The starting design is a minibinder of two helices, both lying against the SsrA-binding protein of Agathobacter rectalis. Its structures and the effects of every edit come from computation, with nothing measured by experiment.

Target: MTIENRKANYDYFIEDKIECGISLKGNEVKSIHNGMCNIKDSWCQIQNGNLVVRGMHITPWHTSNSYDIDVDREIQLLAHKKEIFKLENKLKTDGYTLIPLKIYFNDKGKCKMLVGICKGKHTYDKRNALKEKQIKRDIERSYK

Starting binder: NQLEEYLQYLEESKEFYEQILAEYEAEAANLSGEDYELFEAQLEIVREYIRDYEEEIEEAKAAQ

Here is the predicted structure of the unmutated complex.
Amino acid sequence: MTIENRKANYDYFIEDKIECGISLKGNEVKSIHNGMCNIKDSWCQIQNGNLVVRGMHITPWHTSNSYDIDVDREIQLLAHKKEIFKLENKLKTDGYTLIPLKIYFNDKGKCKMLVGICKGKHTYDKRNALKEKQIKRDIERSYK
Amino acid sequence: NQLEEYLQYLEESKEFYEQILAEYEAEAANLSGEDYELFEAQLEIVREYIRDYEEEIEEAKAAQ
Repeated sequence: MTIENRKANYDYFIEDKIECGISLKGNEVKSIHNGMCNIKDSWCQIQNGNLVVRGMHITPWHTSNSYDIDVDREIQLLAHKKEIFKLENKLKTDGYTLIPLKIYFNDKGKCKMLVGICKGKHTYDKRNALKEKQIKRDIERSYK
Repeated sequence: NQLEEYLQYLEESKEFYEQILAEYEAEAANLSGEDYELFEAQLEIVREYIRDYEEEIEEAKAAQ
């Protein structure tokens, strides 16, 4: 199963990519395995030195007591420390955003997320007259 | 100081993933068949990261 964020290629220049593990609960893994996940308006952040994804919507697997799946919960991503340090340093440089590009199961059955190190593609050039507010709204919509 | 902060970050991250692993192991006991195999692959991801932290911590300590 592969879940792609096709919108990301239209909205961003994808400068680099990292592959991460995802800290999922058992019923969440099952939901994703059955394609019941949406990453279209999601984004990643570094929180206290840890990489997380926000805005990722996982539809509850029907046999679980949906109590274990918070569809809006902040989800821990698993990445190597060297990669997190590189990301953290790069994010201190203006204009970078971390965007989930796809979720997939690798050839060993492990659920992974490909995260892009991205810059906005058209928000500046196409919107010369537009000010910070419009760009800010577009970024917020992209995070949702 | 930056090396000490880096080492503390690694130790805290390792502890965090060890807590995740413990939760995953308890959850795995409630699964069977395909659901167990699917989730067991997730446990192995966490174990790999814990091993990587252990190695990085040892390397950072040796560099002090």

Helix 1 of the binder runs from the target's F85 and K81 past L78 to S23 and K25. Helix 2 returns across the target's V29, K110 and H80, with acidic side chains meeting the lysines K30 and K110. Each candidate is made from, and compared with, the best design so far, called the parent sequence.

The first edit is L38F, in helix 2, where the leucine rests against the target's V29, H33 and F105. With it introduced, predicted affinity falls, and the edit is dropped. The variant has no reliable placement on the target, so its contacts are unknown. The rigid ring may need more room than this spot offers.

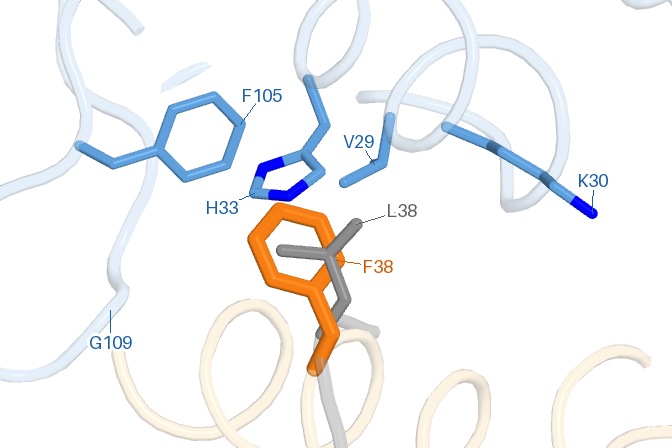
L38F laid onto the parent's pose near target V29, H33 and F105, with the old side chain gray, the new one orange and target residues blue. The close-ups each come from a single predicted structure, whose polar contacts are dashed; the text counts only contacts that most of the models share.

Y53D replaces a helix 2 tyrosine that leans on the target's K81. The variant shows essentially unchanged predicted binding, so the parent stays. The aspartate only grazes K81, a reminder that an acid near a lysine does not guarantee a salt bridge.

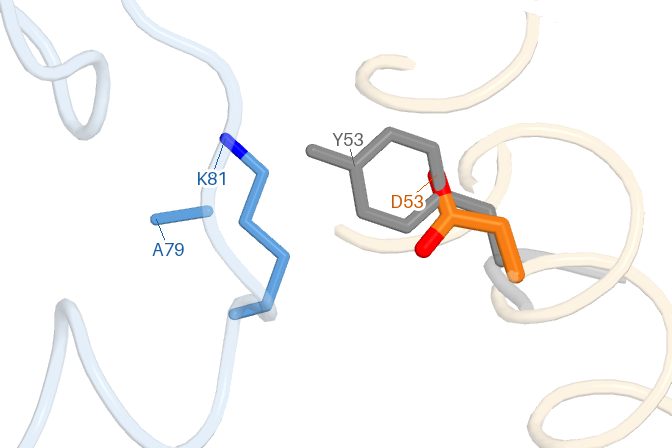
Y53D beside target A79 and K81.

A41P changes a helix 2 alanine that just brushes the target's K108, G109 and K110. The prediction is a large improvement, and this becomes the parent sequence. Proline sits against G109 and K110. Farther along, binder Y53 picks up target H80 and a hydrogen bond to the K81 backbone, while binder Q42 stops pressing on C111. Proline usually disrupts helices, but here its ring may fit the target's loop, or a small bend may seat the helix better.

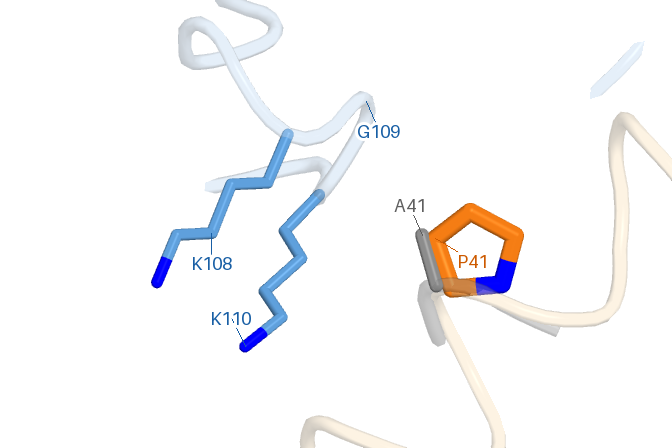
A41P beside target K108, G109 and K110.

D35L, Q42Y and Y49A arrive together in helix 2. D35 forms a salt bridge with the target's K30, Q42 hydrogen-bonds to its backbone at I22 and C111, and Y49 does so at G21 and L78 while covering A79 and H80. Once they are introduced, the modelled interaction weakens sharply, and all are discarded. No dependable pose emerges. Each edit removes or reshapes a polar connection, so none can be singled out.

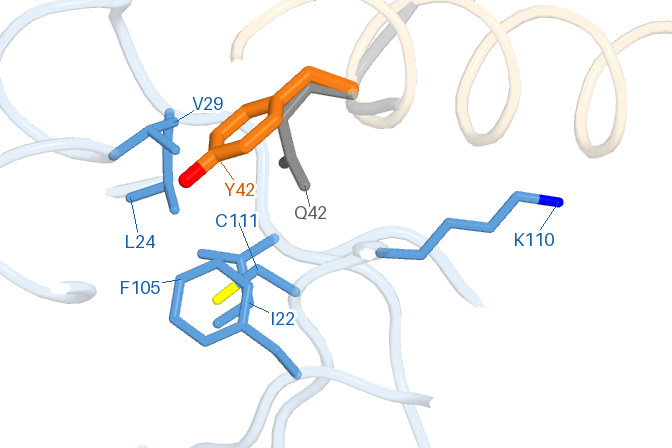
Q42Y laid onto the parent's pose near target I22, V29 and C111.

Y53I replaces a tyrosine that now lies against the target's H80 and K81 and hydrogen-bonds to the backbone of A79 and K81. The computed consequence is a gain, and the edit is kept. Isoleucine retains only the packing against K81, while binder E59 finds a salt bridge with target K82. That pairing may help offset the lost hydrogen bonds.

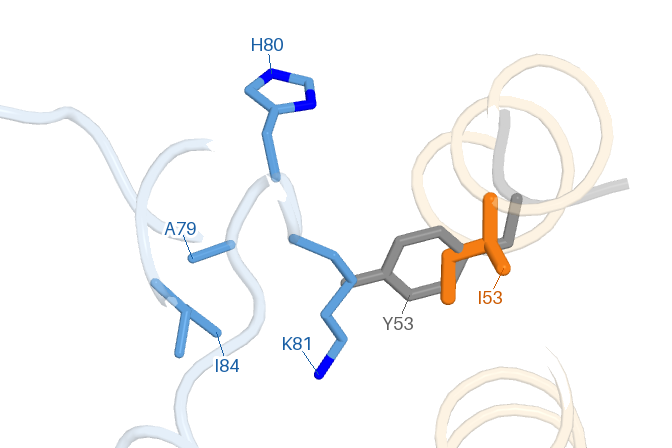
Y53I beside target A79, H80 and K81.

Next is Y17W, in helix 1. The tyrosine touches the target's L78 and K81 and hydrogen-bonds to K81 and the A79 backbone. Predicted binding worsens greatly, and the parent stands. The binder shifts, putting the tryptophan against target M36 and T59 and pulling binder Y24 off S23 and L24. A bulkier ring without the hydroxyl probably cannot hold tyrosine's place.

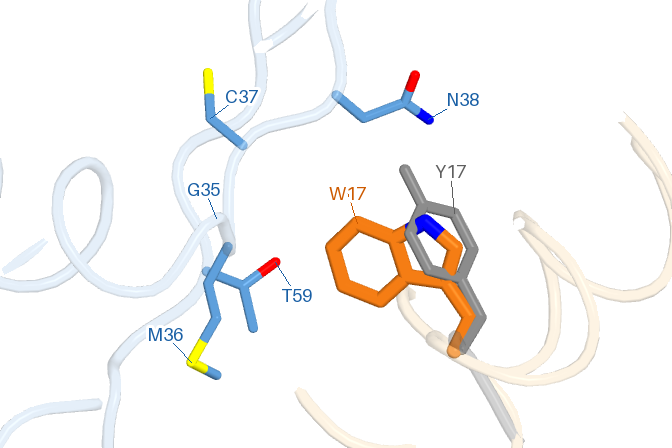
Y17W near target M36 and T59, with the old binder laid onto the new pose.

L10M, E27D and P41A come as a set. L10 touches the target's K81, E27 lies along K25 and hydrogen-bonds to the G26 backbone, and P41 meets G109 and K110. With these introduced, expected affinity drops steeply, and the set is rejected. Methionine still reaches K81, but the shorter D27 makes no lasting contact and alanine hardly meets G109 or K110. Undoing the proline is a plausible cause, given its earlier gain, though lost reach at position 27 may matter too.

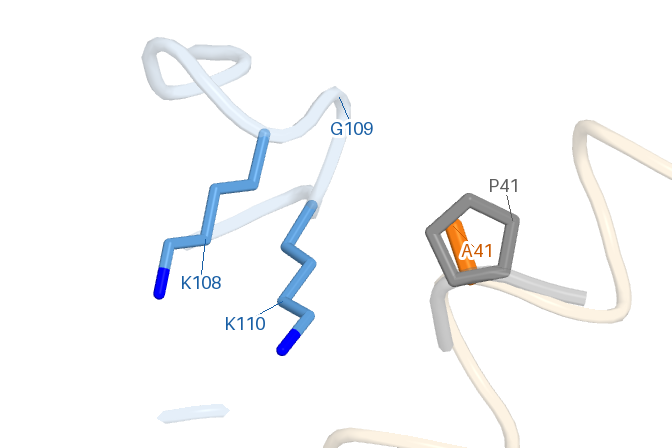
P41A beside target K108, G109 and K110.

S13L, F39V and Y49R span both helices. S13 sits against the target's K81, F39 covers G26 and V29, and Y49 lies over L78, A79 and H80, hydrogen-bonding to nearby backbone. The variant shows far poorer predicted binding and is set aside. Its placement is too uncertain to read. Arginine could be unwelcome on this lysine-rich surface, but the other edits may be just as responsible.

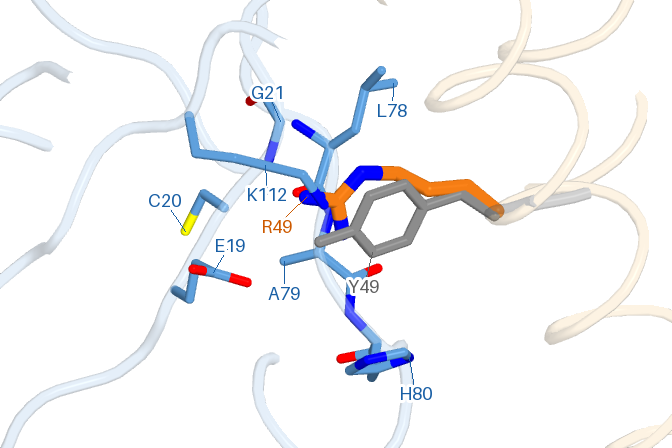
Y49R laid onto the parent's pose near target G21, L78, H80 and K112.

L38T alters the leucine lying against the target's V29, K30 and H33. The prediction is a wash, and leucine stays. Threonine scarcely reaches those residues, and binder Q42 trades a hydrogen bond to the target's G109 backbone for one to I22. Taken with L38F, this suggests that position 38 tolerates shrinking better than added bulk.

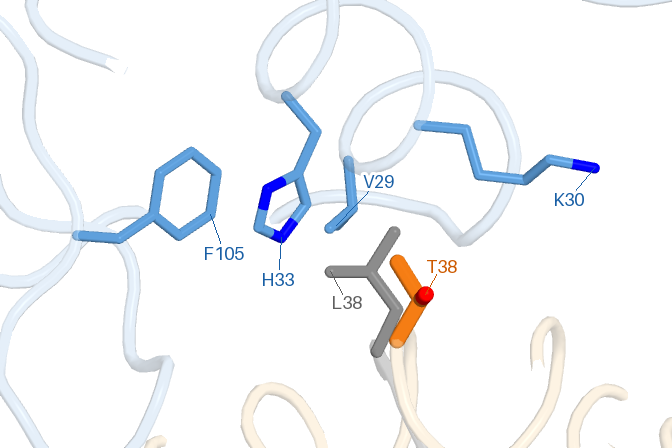
L38T beside target V29, K30 and H33.

I45D and E48D are neighbors on helix 2. I45 rests on the target's K110, C111 and K112, and E48 forms a salt bridge with K110. Once both are introduced, the modelled interaction strengthens, and the pair is carried forward. D45 still touches K110 and adds a salt bridge to K112, D48 keeps the bridge to K110, and binder Y49 gains a hydrogen bond to K112. Matching the lysines' charge is a likely reason, although neither edit is tested alone.

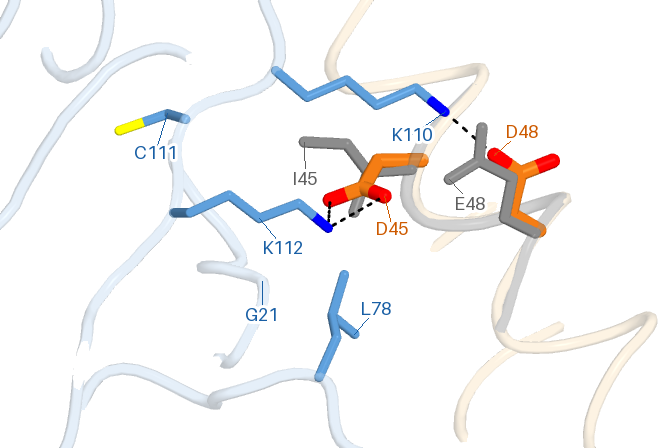
I45D and E48D beside target K110, C111 and K112.

S13T and I53Y change residues on different helices that both touch the target's K81. The computed consequence is a large loss, and the parent is unchanged. No trustworthy pose results, leaving no contacts to explain why a modest enlargement and a restored tyrosine fare this way.

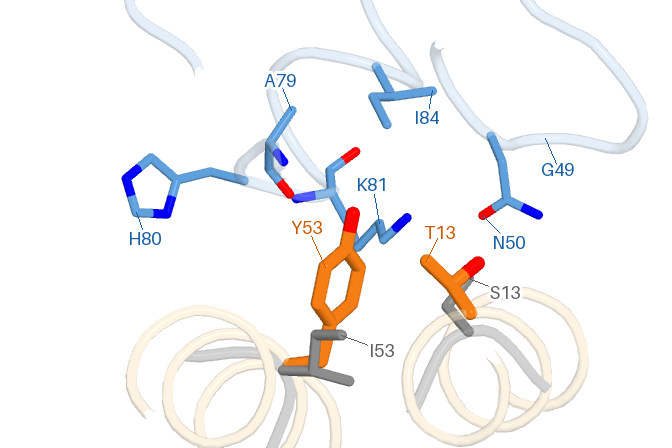
I53Y and S13T laid onto the parent's pose near target N50, H80 and K81.

Y9A and F16L trim helix 1. Y9 lies against the target's G49 and K81 and hydrogen-bonds to the G49 backbone, while F16 covers N50 and Q76. Predicted binding holds, and the edits are not adopted. Alanine keeps only K81, and leucine keeps phenylalanine's partners. Binder S13 now hydrogen-bonds to N50 and K81 as binder Y17 lets go of K81. Neither ring seems essential here, perhaps because the serine compensates.

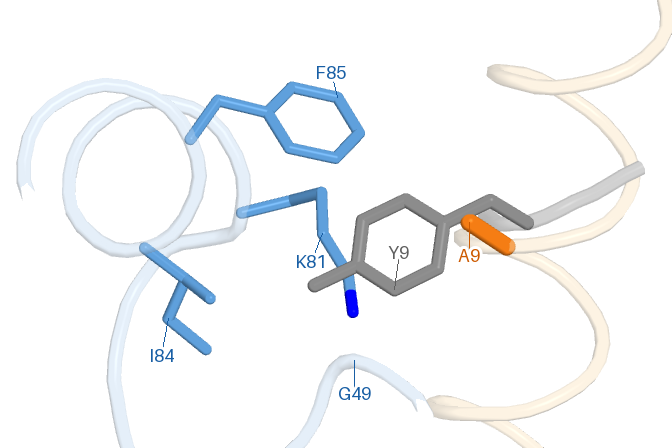
Y9A near target G49, K81 and F85.

E5M, Y9A and S13T also fall in helix 1. E5 has no lasting contact, Y9 meets the target's G49 and K81, and S13 touches K81. With these introduced, predicted affinity falls, and the candidate is dropped. Neither M5 nor A9 holds on to the target. T13 hydrogen-bonds to K81, but binder Y17 loses its hydrogen bonds to A79 and K81, and F16 leaves N50, which may indicate a less well seated helix.

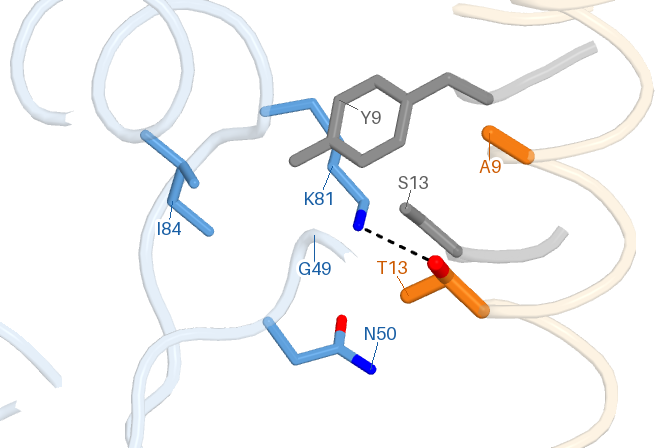
Y9A and S13T near target G49, N50 and K81.

S13E, F39L and D45Y replace the serine against the target's K81, the phenylalanine over G26 and the aspartate paired with K112. The variant shows much poorer predicted binding and is discarded. It settles into no convincing pose. Exchanging a salt bridge for a bulky ring could be costly, but the edits cannot be separated.

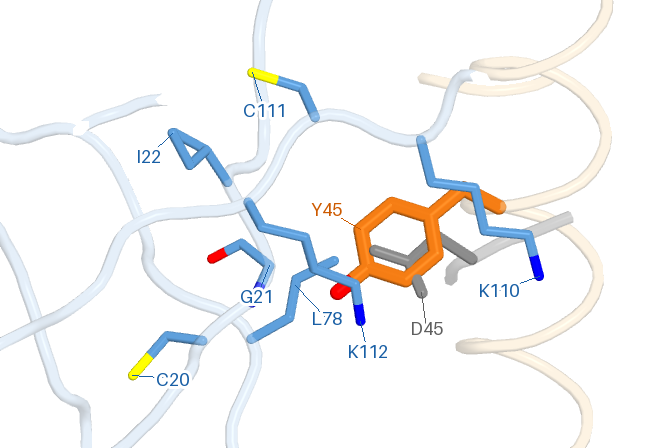
D45Y laid onto the parent's pose near target L78, K110 and K112.

Y9A, S13T and I53Y now appear together. All the old residues touch the target's K81, and Y9 also hydrogen-bonds to the G49 backbone. The prediction is an improvement, and this becomes the parent sequence. A9 touches K81, T13 hydrogen-bonds to N50 and K81, and Y53 regains H80 and its hydrogen bonds to the A79 and K81 backbone. Binder Y17 releases K81. Y9A is all that separates this candidate from the S13T and I53Y pair, so it matters in this setting, perhaps by making room around K81.

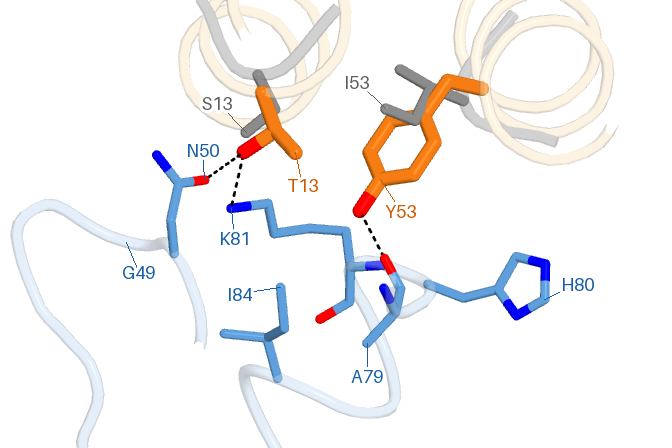
I53Y and S13T near target N50, A79, H80 and K81.

A9Y, D35W and P41N replace the alanine against the target's K81, the aspartate paired with K30 and the proline on G109 and K110. Once they are introduced, the modelled interaction weakens greatly, and the parent stands. Y9 recovers G49, but binder T13 loses its hydrogen bond to N50. W35 touches K30 without a salt bridge, and N41 keeps proline's partners while adding a hydrogen bond to the G109 backbone. The lost charge pair, the missing proline and crowding near K81 could each contribute.

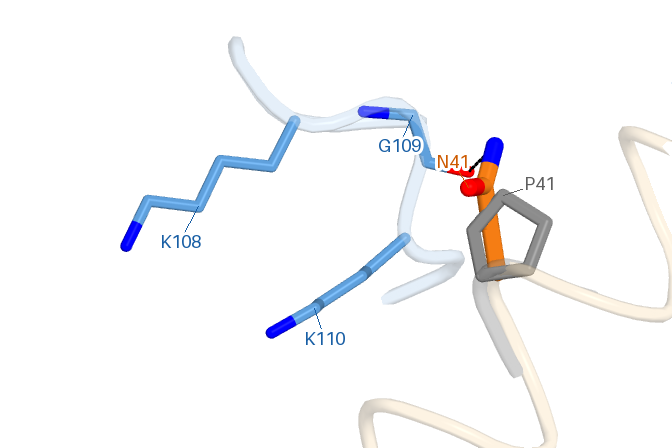
P41N beside target K108, G109 and K110.

The best design overall carries Y9A, S13T, A41P, I45D and E48D, with position 53 back to tyrosine. It is predicted to bind far better than the start, with a confidently modelled interface.

Final binder: NQLEEYLQALEETKEFYEQILAEYEAEAANLSGEDYELFEPQLEDVRDYIRDYEEEIEEAKAAQ

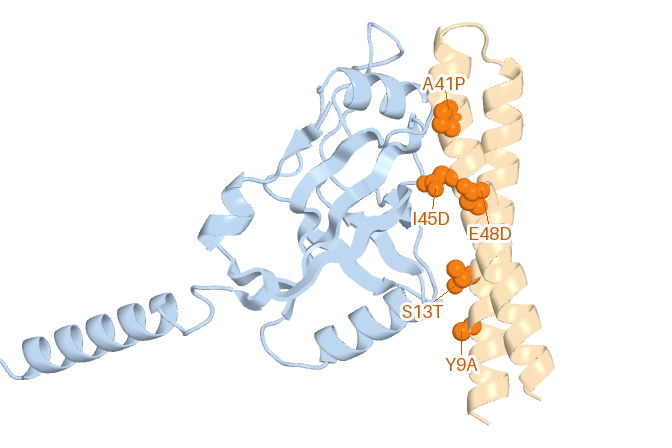
The whole final complex, with the target pale blue, the binder pale orange and side chains that differ from the start as orange spheres.

For this target, the predictions favor a binder that answers lysines with acids and exposed backbone with hydrogen-bonding side chains. Binder D35 pairs with target K30, D45 with K112, D48 with K110 and E56 with K82. Binder Y17 and Y49 cover target L78 and bond to nearby backbone, while Y24, E27 and Q42 reach backbone at L24, G26 and C111. Binder L38 and F39 supply nonpolar cover for V29. Proline at position 41, against target G109 and K110, gives the clearest predicted gain from a single edit.

Around the target's K81, the predictions favor a combination: a small residue at binder position 9, threonine at 13 and tyrosine at 53. They argue against that threonine and tyrosine with Y9 still present, against tryptophan at 17 and against phenylalanine at 38. Replacing D35, P41, D45 or Y49 also looks risky, though those losses all come in company with other edits.